Designing a nanobody against a bacterial BON domain-containing protein

The target, a BON domain-containing protein: MLREDFFIQSNVRRILVRSHIDYSELTFGTVRGVVYLQGRLKILGAYSHGASIEDEELGARTLRSLELKIRGIPGVVDIKFQLVNWKKEKGQWTPTEKKE

The starting nanobody, numbered sequentially along the chain: QVQLVETGGGLVQAGGSLRLSCAASGRTSSINGMAWFRQAPGTEREFVALIYNDGNTYYADSVKGRFVISRDNDKNMAYLQMNSLKSEDTAIYYCGALEMQTLNPKLVLKLVAYWGQGTQVTVSS

In silico complex, binder last:
Amino acid sequence: MLREDFFIQSNVRRILVRSHIDYSELTFGTVRGVVYLQGRLKILGAYSHGASIEDEELGARTLRSLELKIRGIPGVVDIKFQLVNWKKEKGQWTPTEKKE
Amino acid sequence: QVQLVETGGGLVQAGGSLRLSCAASGRTSSINGMAWFRQAPGTEREFVALIYNDGNTYYADSVKGRFVISRDNDKNMAYLQMNSLKSEDTAIYYCGALEMQTLNPKLVLKLVAYWGQGTQVTVSS
């Protein structure tokens, strides 16, 4: 890891830990200033995975907030979200899964 | 592009100690953590201990209080001090290097990017 990438990784970890998310299925890495987030991003405090409108809005705001915070880390060139439970289409985050 | 070499394995009596070393060479700037796993015959590879570059450590419950992982970042070395060894600790011990981090120890195996060849540890009963 380049020294700059190590600094970015430490800050991404802090951002994730301080976020109100369940990161039990989330991994993250930095390669030449590009930050990767992979796996599942779940929102803490969401009840049953069928409460879709309020959970979707909270999730979308959380993802936009994470995106802004990570882009603000010195040295970050880009963010690649590779999540299995969220997709970004036309600038908007929507869930890809519905649990009942 | 990264090679890992384990040393320090051997035969030891129950209650004894061993210190394993893992030397990384090659393009080691991509390494963000080093871990020890072990595998006994007929079983799956089992997480033992992990240390990230910032010094954070994690242990399997079965080795807590007996094993200590440490790292020399300048020398690209990881060490596993194994104390109070039991026959159940008999296994091939593998060093693994991680390029990504996880906040969930159960994902560590999937994140190992490079493996060493392994070193045998045998604890006599």

All structures and outcomes here come from computation, not experiment.

Trial 1 makes the binder swaps Met100→Lys + Gln101→Arg in CDR3. Met100 rests on the target's strand at Thr27, Phe28, Gly29 and Gln38, while Gln101 touches target Phe28 and hydrogen-bonds with it backbone to backbone. Under these swaps, predicted binding is far worse. No reliable pose emerges, perhaps because positive charges suit this uncharged patch poorly. The starting design remains the reference, the best so far.

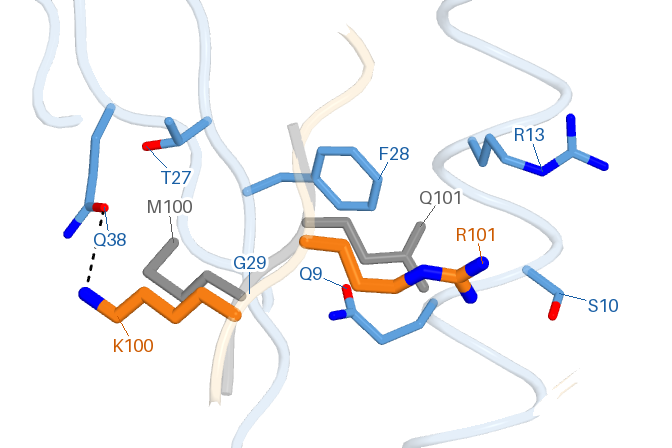
Met100→Lys + Gln101→Arg near target Arg13, Phe28 and Gln38, with old side chains gray, new ones orange and target residues blue. Each close-up shows one of several predicted models, with close polar atoms joined by dashes; a bond that most other predictions lack is treated as absent in the text.

Trial 2 tries Met100→Arg alone, at the same strand contact. Assuming the binder acquires it, the complex is expected to be less stable. The pose is uncertain, but the patch likely prefers methionine's flexible, nonpolar chain to a bulky charge.

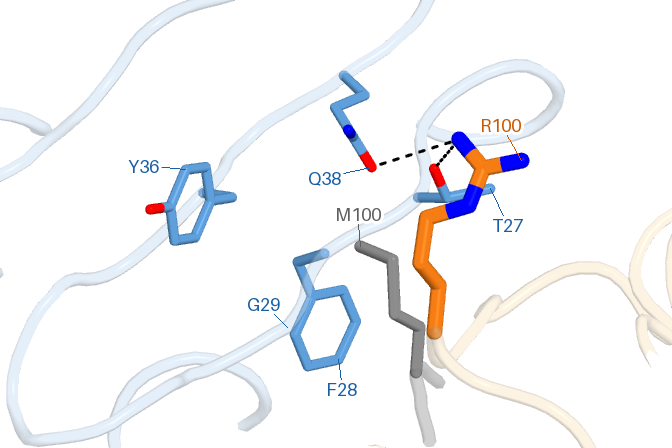
Met100→Arg beside target Thr27, Phe28, Tyr36 and Gln38.

Trial 3 is Leu111→Ile, at a CDR3 residue lying against target Thr27. Modeling suggests the binder retains its affinity. Isoleucine makes the same contact, as suits a similar hydrocarbon, although binder Asp54 loses its salt bridge to target Arg13. The reference keeps leucine.

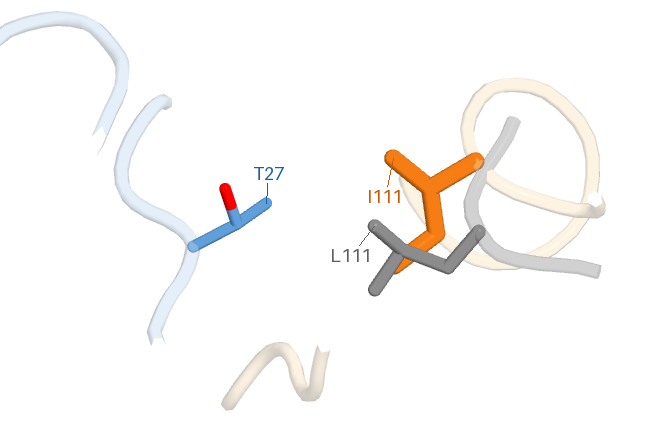
Leu111→Ile beside target Thr27.

Trial 4 combines Ser30→Lys + Asn32→Lys + Asn56→Gly. In CDR1, Ser30 has no lasting contact and Asn32 touches target Met1; in CDR2, Asn56 grazes target Arg13. Under this set, predicted binding is worse. Without a dependable pose, no single swap can be blamed.

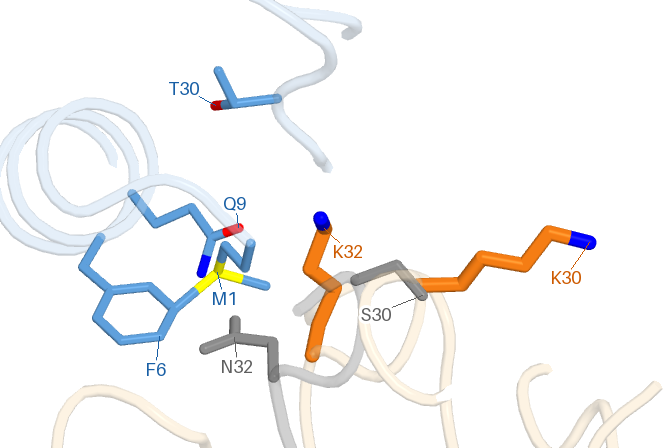
Ser30→Lys + Asn32→Lys near target Met1, Phe6, Gln9 and Thr30.

Trial 5 is Ser29→Thr + Met100→Leu + Leu103→Arg. Ser29 has a backbone bond with target Met1, Met100 covers the strand, and Leu103 nestles against target Arg13, Val17 and Tyr23. With these swaps, the complex is expected to be much less stable. The model cannot place the binder reliably, and repulsion between the new arginine and target Arg13 is one possible cause.

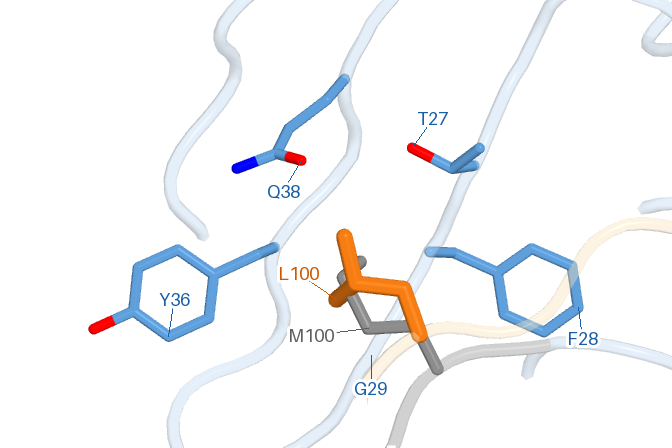
Met100→Leu beside target Thr27, Phe28, Tyr36 and Gln38.

Trial 6 is Asp54→Ser + Thr102→Ile + Asn104→Gln. Asp54 pairs with target Arg13, Thr102 skims target Leu26 through Phe28, and Asn104 hydrogen-bonds to the backbone of target Ser24. Modeling suggests a large loss of affinity. The pose is unresolved, though giving up a salt bridge while lengthening a hydrogen-bonding side chain could be costly.

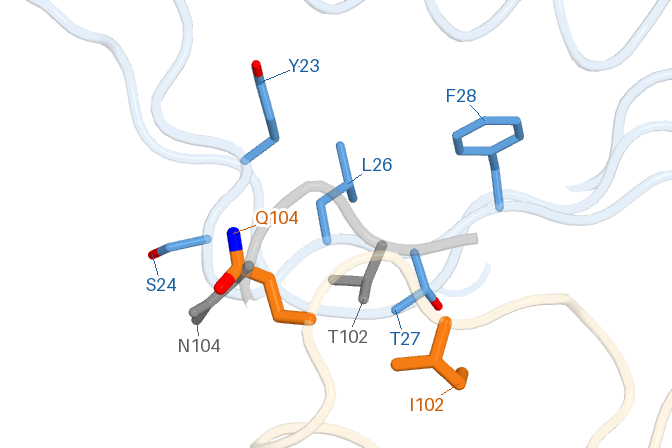
Thr102→Ile + Asn104→Gln near target Ser24, Leu26 and Phe28.

Trial 7 pairs Met100→Leu + Gln101→Tyr, replacing both residues that meet target Phe28 most closely. Under this pair, predicted binding is far worse. No trustworthy pose results; a branched chain and a large ring may fit badly so near the strand.

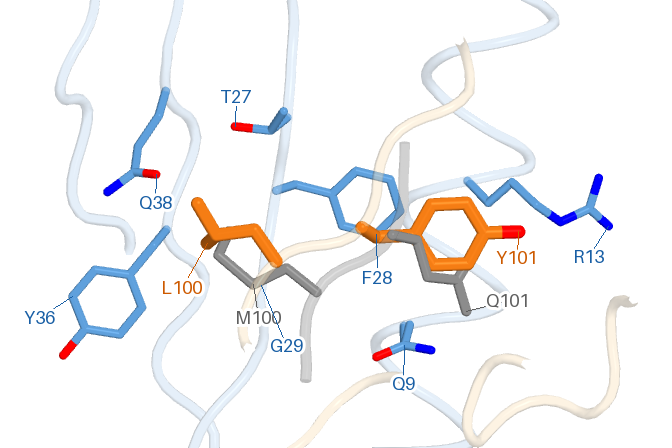
Met100→Leu + Gln101→Tyr near target Gln9, Phe28 and Tyr36.

Trial 8 is Leu107→Arg, at a CDR3 residue touching target Glu25. Assuming this swap, the modeled complex is about as stable as before. Arginine touches Glu25 without forming a salt bridge, while binder Asn32 and Leu103 lose contact with target Met1 and Val17, respectively. An opposite charge nearby is apparently not enough, and the reference stands.

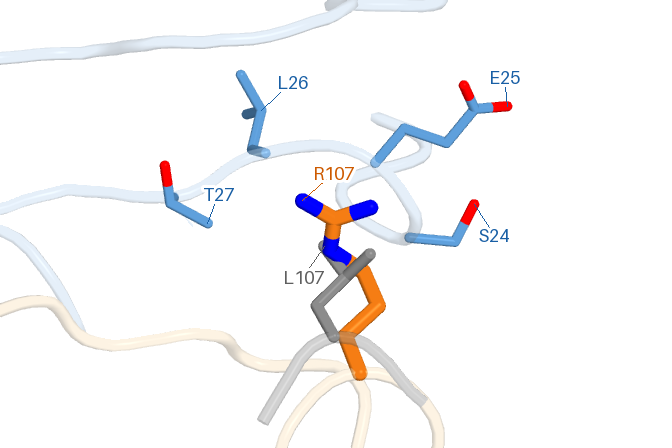
Leu107→Arg beside target Ser24, Glu25 and Thr27.

Trial 9 is Ser29→Phe + Asn53→Gly. Ser29 holds the backbone bond with target Met1, and Asn53, in CDR2, leans on target Phe6. Modeling suggests the binder gains affinity, making this the new reference. Phe29 only brushes target Met1 and Arg32, and Gly53 hardly reaches Phe6, so the contacts do not explain the gain. Glycine may let CDR2 settle closer to the helix.

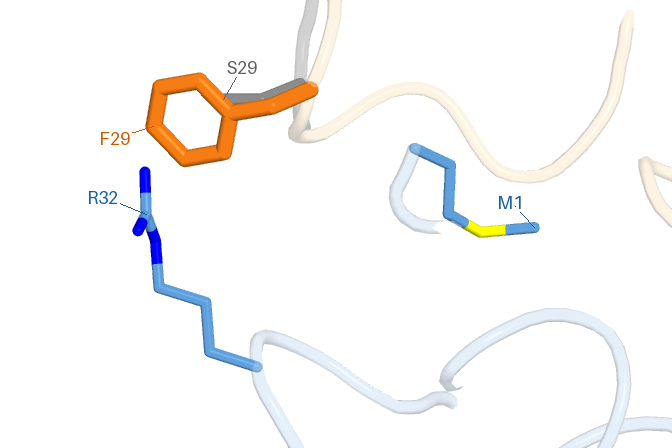
Ser29→Phe near target Met1 and Arg32, with the old binder laid onto the new pose.

Trial 10 is Phe29→Leu + Asn32→Ser + Leu107→Val. Phe29 and Asn32 sit by target Met1, and Leu107 lightly touches target Ser24, Glu25 and Thr27. Under these swaps, predicted binding is essentially unaffected. Leu29 bonds backbone to backbone with Met1, Ser32 hydrogen-bonds to target Gln9, and Val107 loses steady contact. Gains and losses may cancel, and none of the swaps is kept.

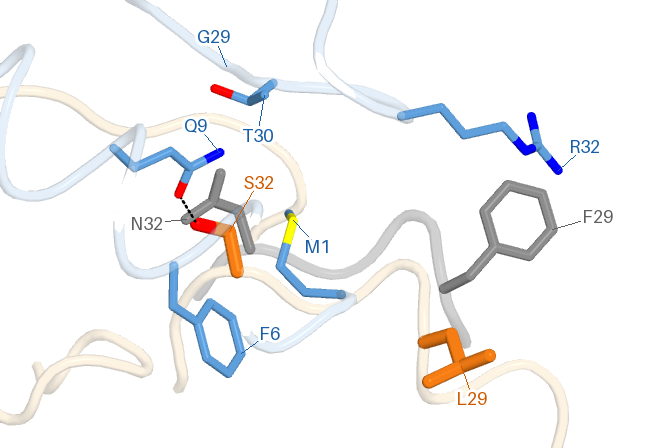
Phe29→Leu + Asn32→Ser near target Met1, Gln9 and Arg32.

Trial 11 is Gln101→Val, at the residue bonded to target Phe28. Assuming the binder acquires it, the complex is predicted to be more stable, and it becomes the reference. Valine keeps both the backbone bond and the packing, while binder Asn32 gains contacts with target Gln9, Gly29 and Thr30. A compact side chain that favors strand geometry probably lets the neighboring loop move in.

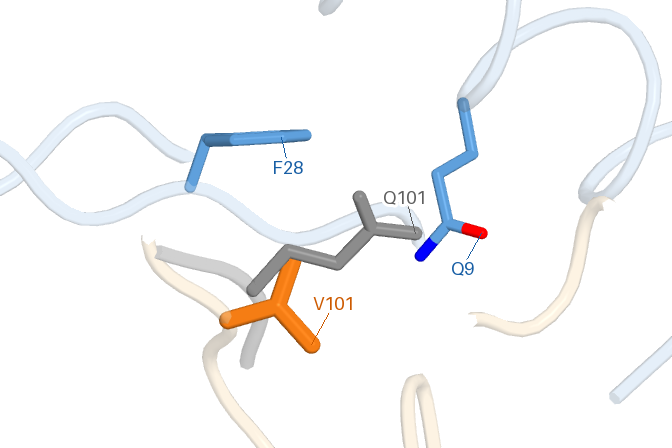
Gln101→Val beside target Gln9 and Phe28.

Trial 12 tries Val101→Ile, adding one carbon beside target Phe28. Modeling suggests the binder loses much of its affinity. Isoleucine keeps the Phe28 contacts and reaches target Gln9, but binder Asn32 loses target Gly29. The space seems tight enough that extra branched bulk disturbs the neighbors.

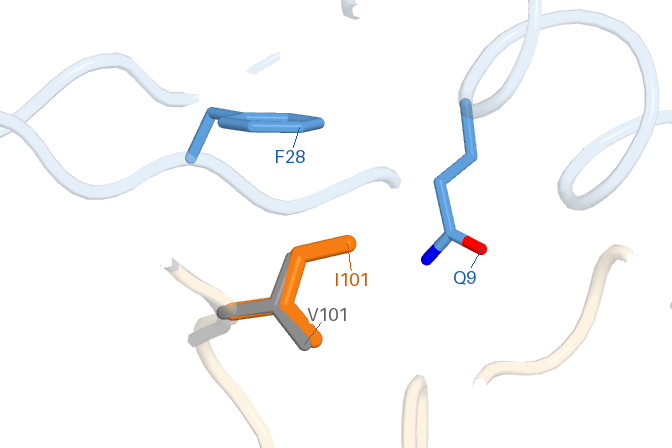
Val101→Ile beside target Gln9 and Phe28.

Trial 13 is Ser30→His + Leu103→Phe + Leu107→Arg. Ser30 grazes target Val31, Leu103 lies against target Arg13, Tyr23 and Phe28, and Leu107 skims target Ser24 and Glu25. Under this set, predicted binding is worse. His30 meets Val31 and Phe103 adds target Leu16, but binder Asn104 loses target Ser24 and binder Met100 loses target Tyr36. The larger ring at 103 may displace CDR3, though it is not tested alone.

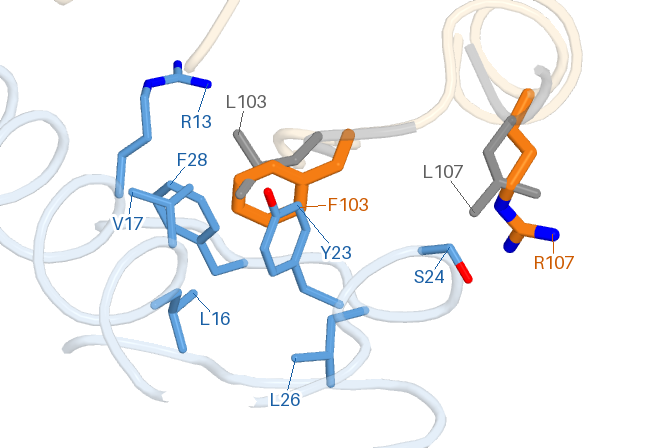
Leu103→Phe + Leu107→Arg near target Arg13, Leu16, Tyr23 and Ser24.

Trial 14 applies Met100→Arg to the current reference, where methionine spans target Thr27 through Gly29, Tyr36 and Gln38. With this swap, the complex is expected to be far less stable. Arginine hydrogen-bonds to Gln38 but abandons the rest, and binder Phe29 and Asn32 also lose contacts. A polar bond seems a poor trade for broad packing.

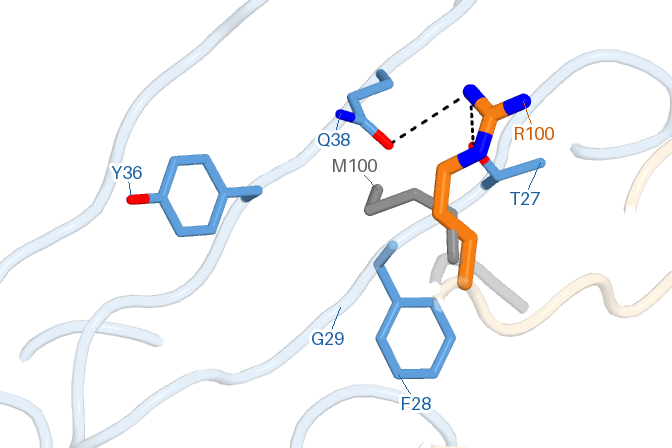
Met100→Arg near target Thr27, Phe28, Tyr36 and Gln38.

Trial 15 is Phe29→Ile + Tyr52→Asp + Thr102→Ser. Phe29 now rests on target Val31 and Arg32, Tyr52 brushes target Gln9, and Thr102 skims the strand. Modeling suggests a steep drop in affinity. The binder's placement is uncertain; losing both aromatic rings may remove useful surface.

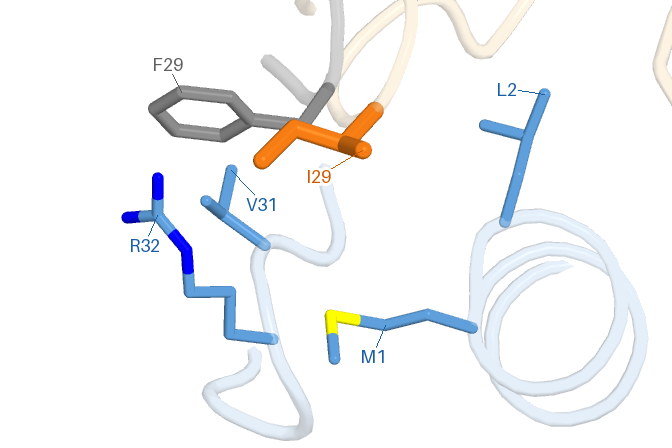
Phe29→Ile near target Met1, Val31 and Arg32.

Trial 16 is Gly53→Asn + Val101→Arg. Gly53 has a backbone hydrogen bond to target Gln9, and Val101 sits against target Phe28. Under these swaps, predicted binding is far worse. No convincing pose forms, plausibly because both put more bulk into close quarters, with arginine also near target Arg13.

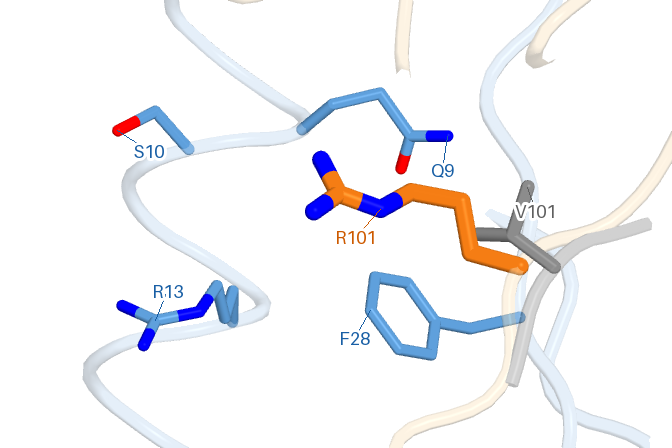
Val101→Arg near target Gln9, Arg13 and Phe28.

Trial 17 is Asp54→Ala + Tyr58→Glu + Leu111→Ile. Asp54 contacts target Gln9 and Ser10 and forms a salt bridge with Arg13, Tyr58 has no lasting contact, and Leu111 touches target Thr27. Assuming these swaps, the modeled complex is more stable, and all three enter the reference. Ala54 fits against target Phe6 and Ser10 and keeps its backbone bond to Gln9, Glu58 takes over the salt bridge, and Ile111 stays on Thr27. Binder Thr102 also gains a bond to the backbone of target Leu26. Since Leu111→Ile was neutral earlier, relocating the charge is the likelier cause.

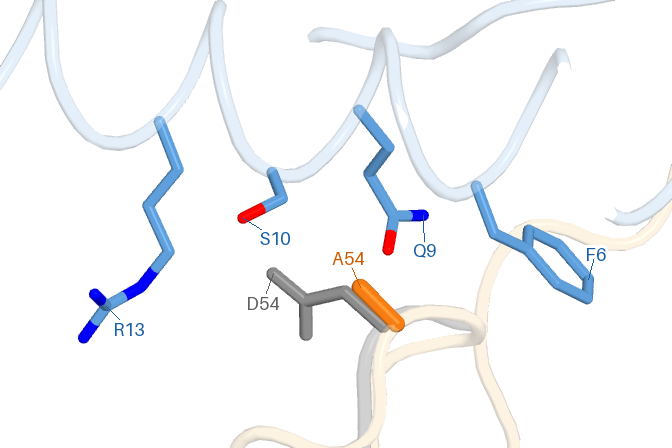
Asp54→Ala beside target Phe6, Gln9, Ser10 and Arg13.

Trial 18 is Ser30→Gly + Asn56→Pro + Asn104→Phe. These residues touch target Val31, Arg13 and Ser24, respectively. Modeling suggests the binder loses a great deal of affinity. Gly30 loses its contact, Pro56 shifts to target Phe6, and Phe104 turns to target Arg13 and Phe28. The new packing probably cannot repay the lost hydrogen bond to Ser24, though the swaps are not separated.

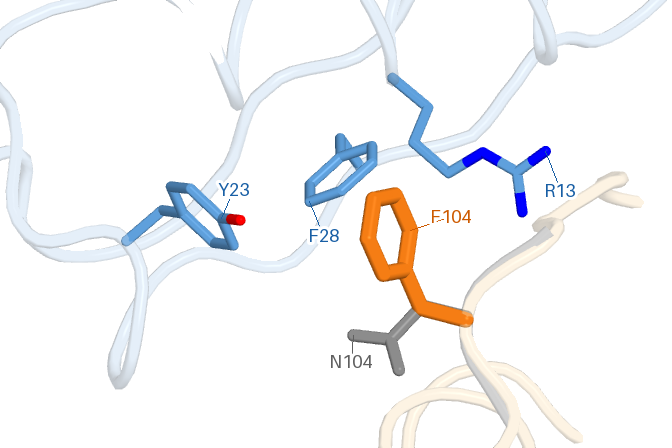
Asn104→Phe near target Arg13, Tyr23 and Phe28, with the old binder laid onto the new pose.

Trial 19 is Asn32→Ile + Asn56→Thr + Val101→Tyr. Asn32 hydrogen-bonds to target Gln9 and Thr30, Asn56 touches target Arg13, and Val101 meets target Phe28. Under this set, predicted binding is far worse. The pose is unreliable, but isoleucine cannot make asparagine's side-chain bonds, and tyrosine likely crowds position 101.

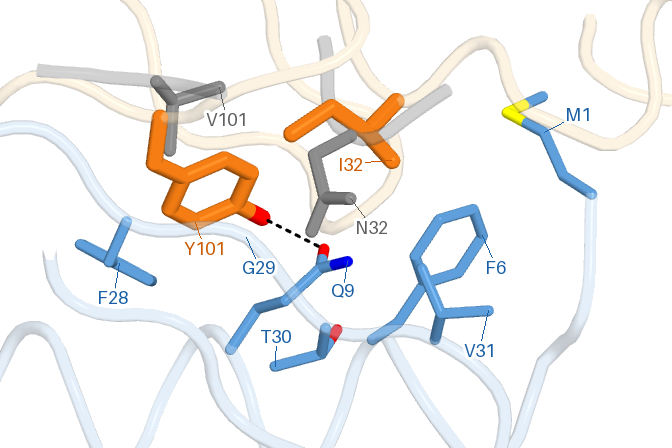
Asn32→Ile + Val101→Tyr near target Gln9, Phe28 and Thr30.

The best design is the reference from trial 17, carrying Ser29→Phe + Asn53→Gly + Asp54→Ala + Tyr58→Glu + Gln101→Val + Leu111→Ile. It has a confidently modeled interface and is predicted to bind far better than the start.

Its sequence: QVQLVETGGGLVQAGGSLRLSCAASGRTFSINGMAWFRQAPGTEREFVALIYGAGNTEYADSVKGRFVISRDNDKNMAYLQMNSLKSEDTAIYYCGALEMVTLNPKLVLKIVAYWGQGTQVTVSS

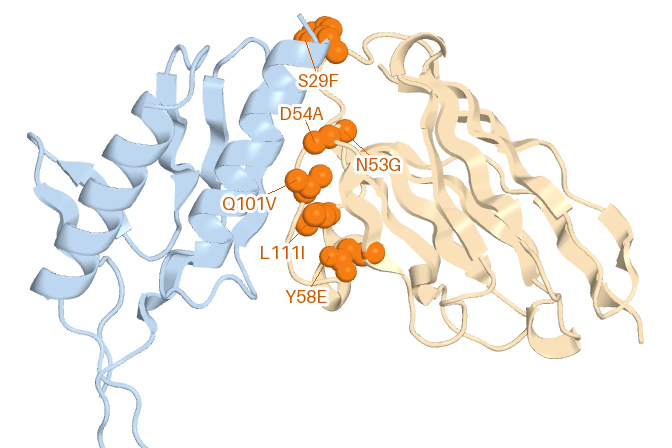
The whole final complex, with the target pale blue, the binder pale orange and side chains that differ from the start as orange spheres.

The predictions favor a binder that fits closely along the target's strand around Phe28 and the helix beside it. In CDR3, that means flexible, nonpolar Met100 across the strand and compact Val101 bonded to Phe28, the two positions best supported by single swaps. Binder Leu103 supplies nonpolar packing near target Val17 and Tyr23, while binder Thr102 and Asn104 bond to the target's backbone. Positions 107 and 111 appear more tolerant.

Evidence for the other loops comes from combined swaps. It favors small binder residues at 53 and 54 against the helix, an acid at 58 for target Arg13, a small polar residue at 32 for target Gln9, and Phe29 beside target Val31 and Arg32. The predictions argue against positive charge at binder position 100, isoleucine or bulkier residues at 101, and added packing that costs the hydrogen bond to target Ser24.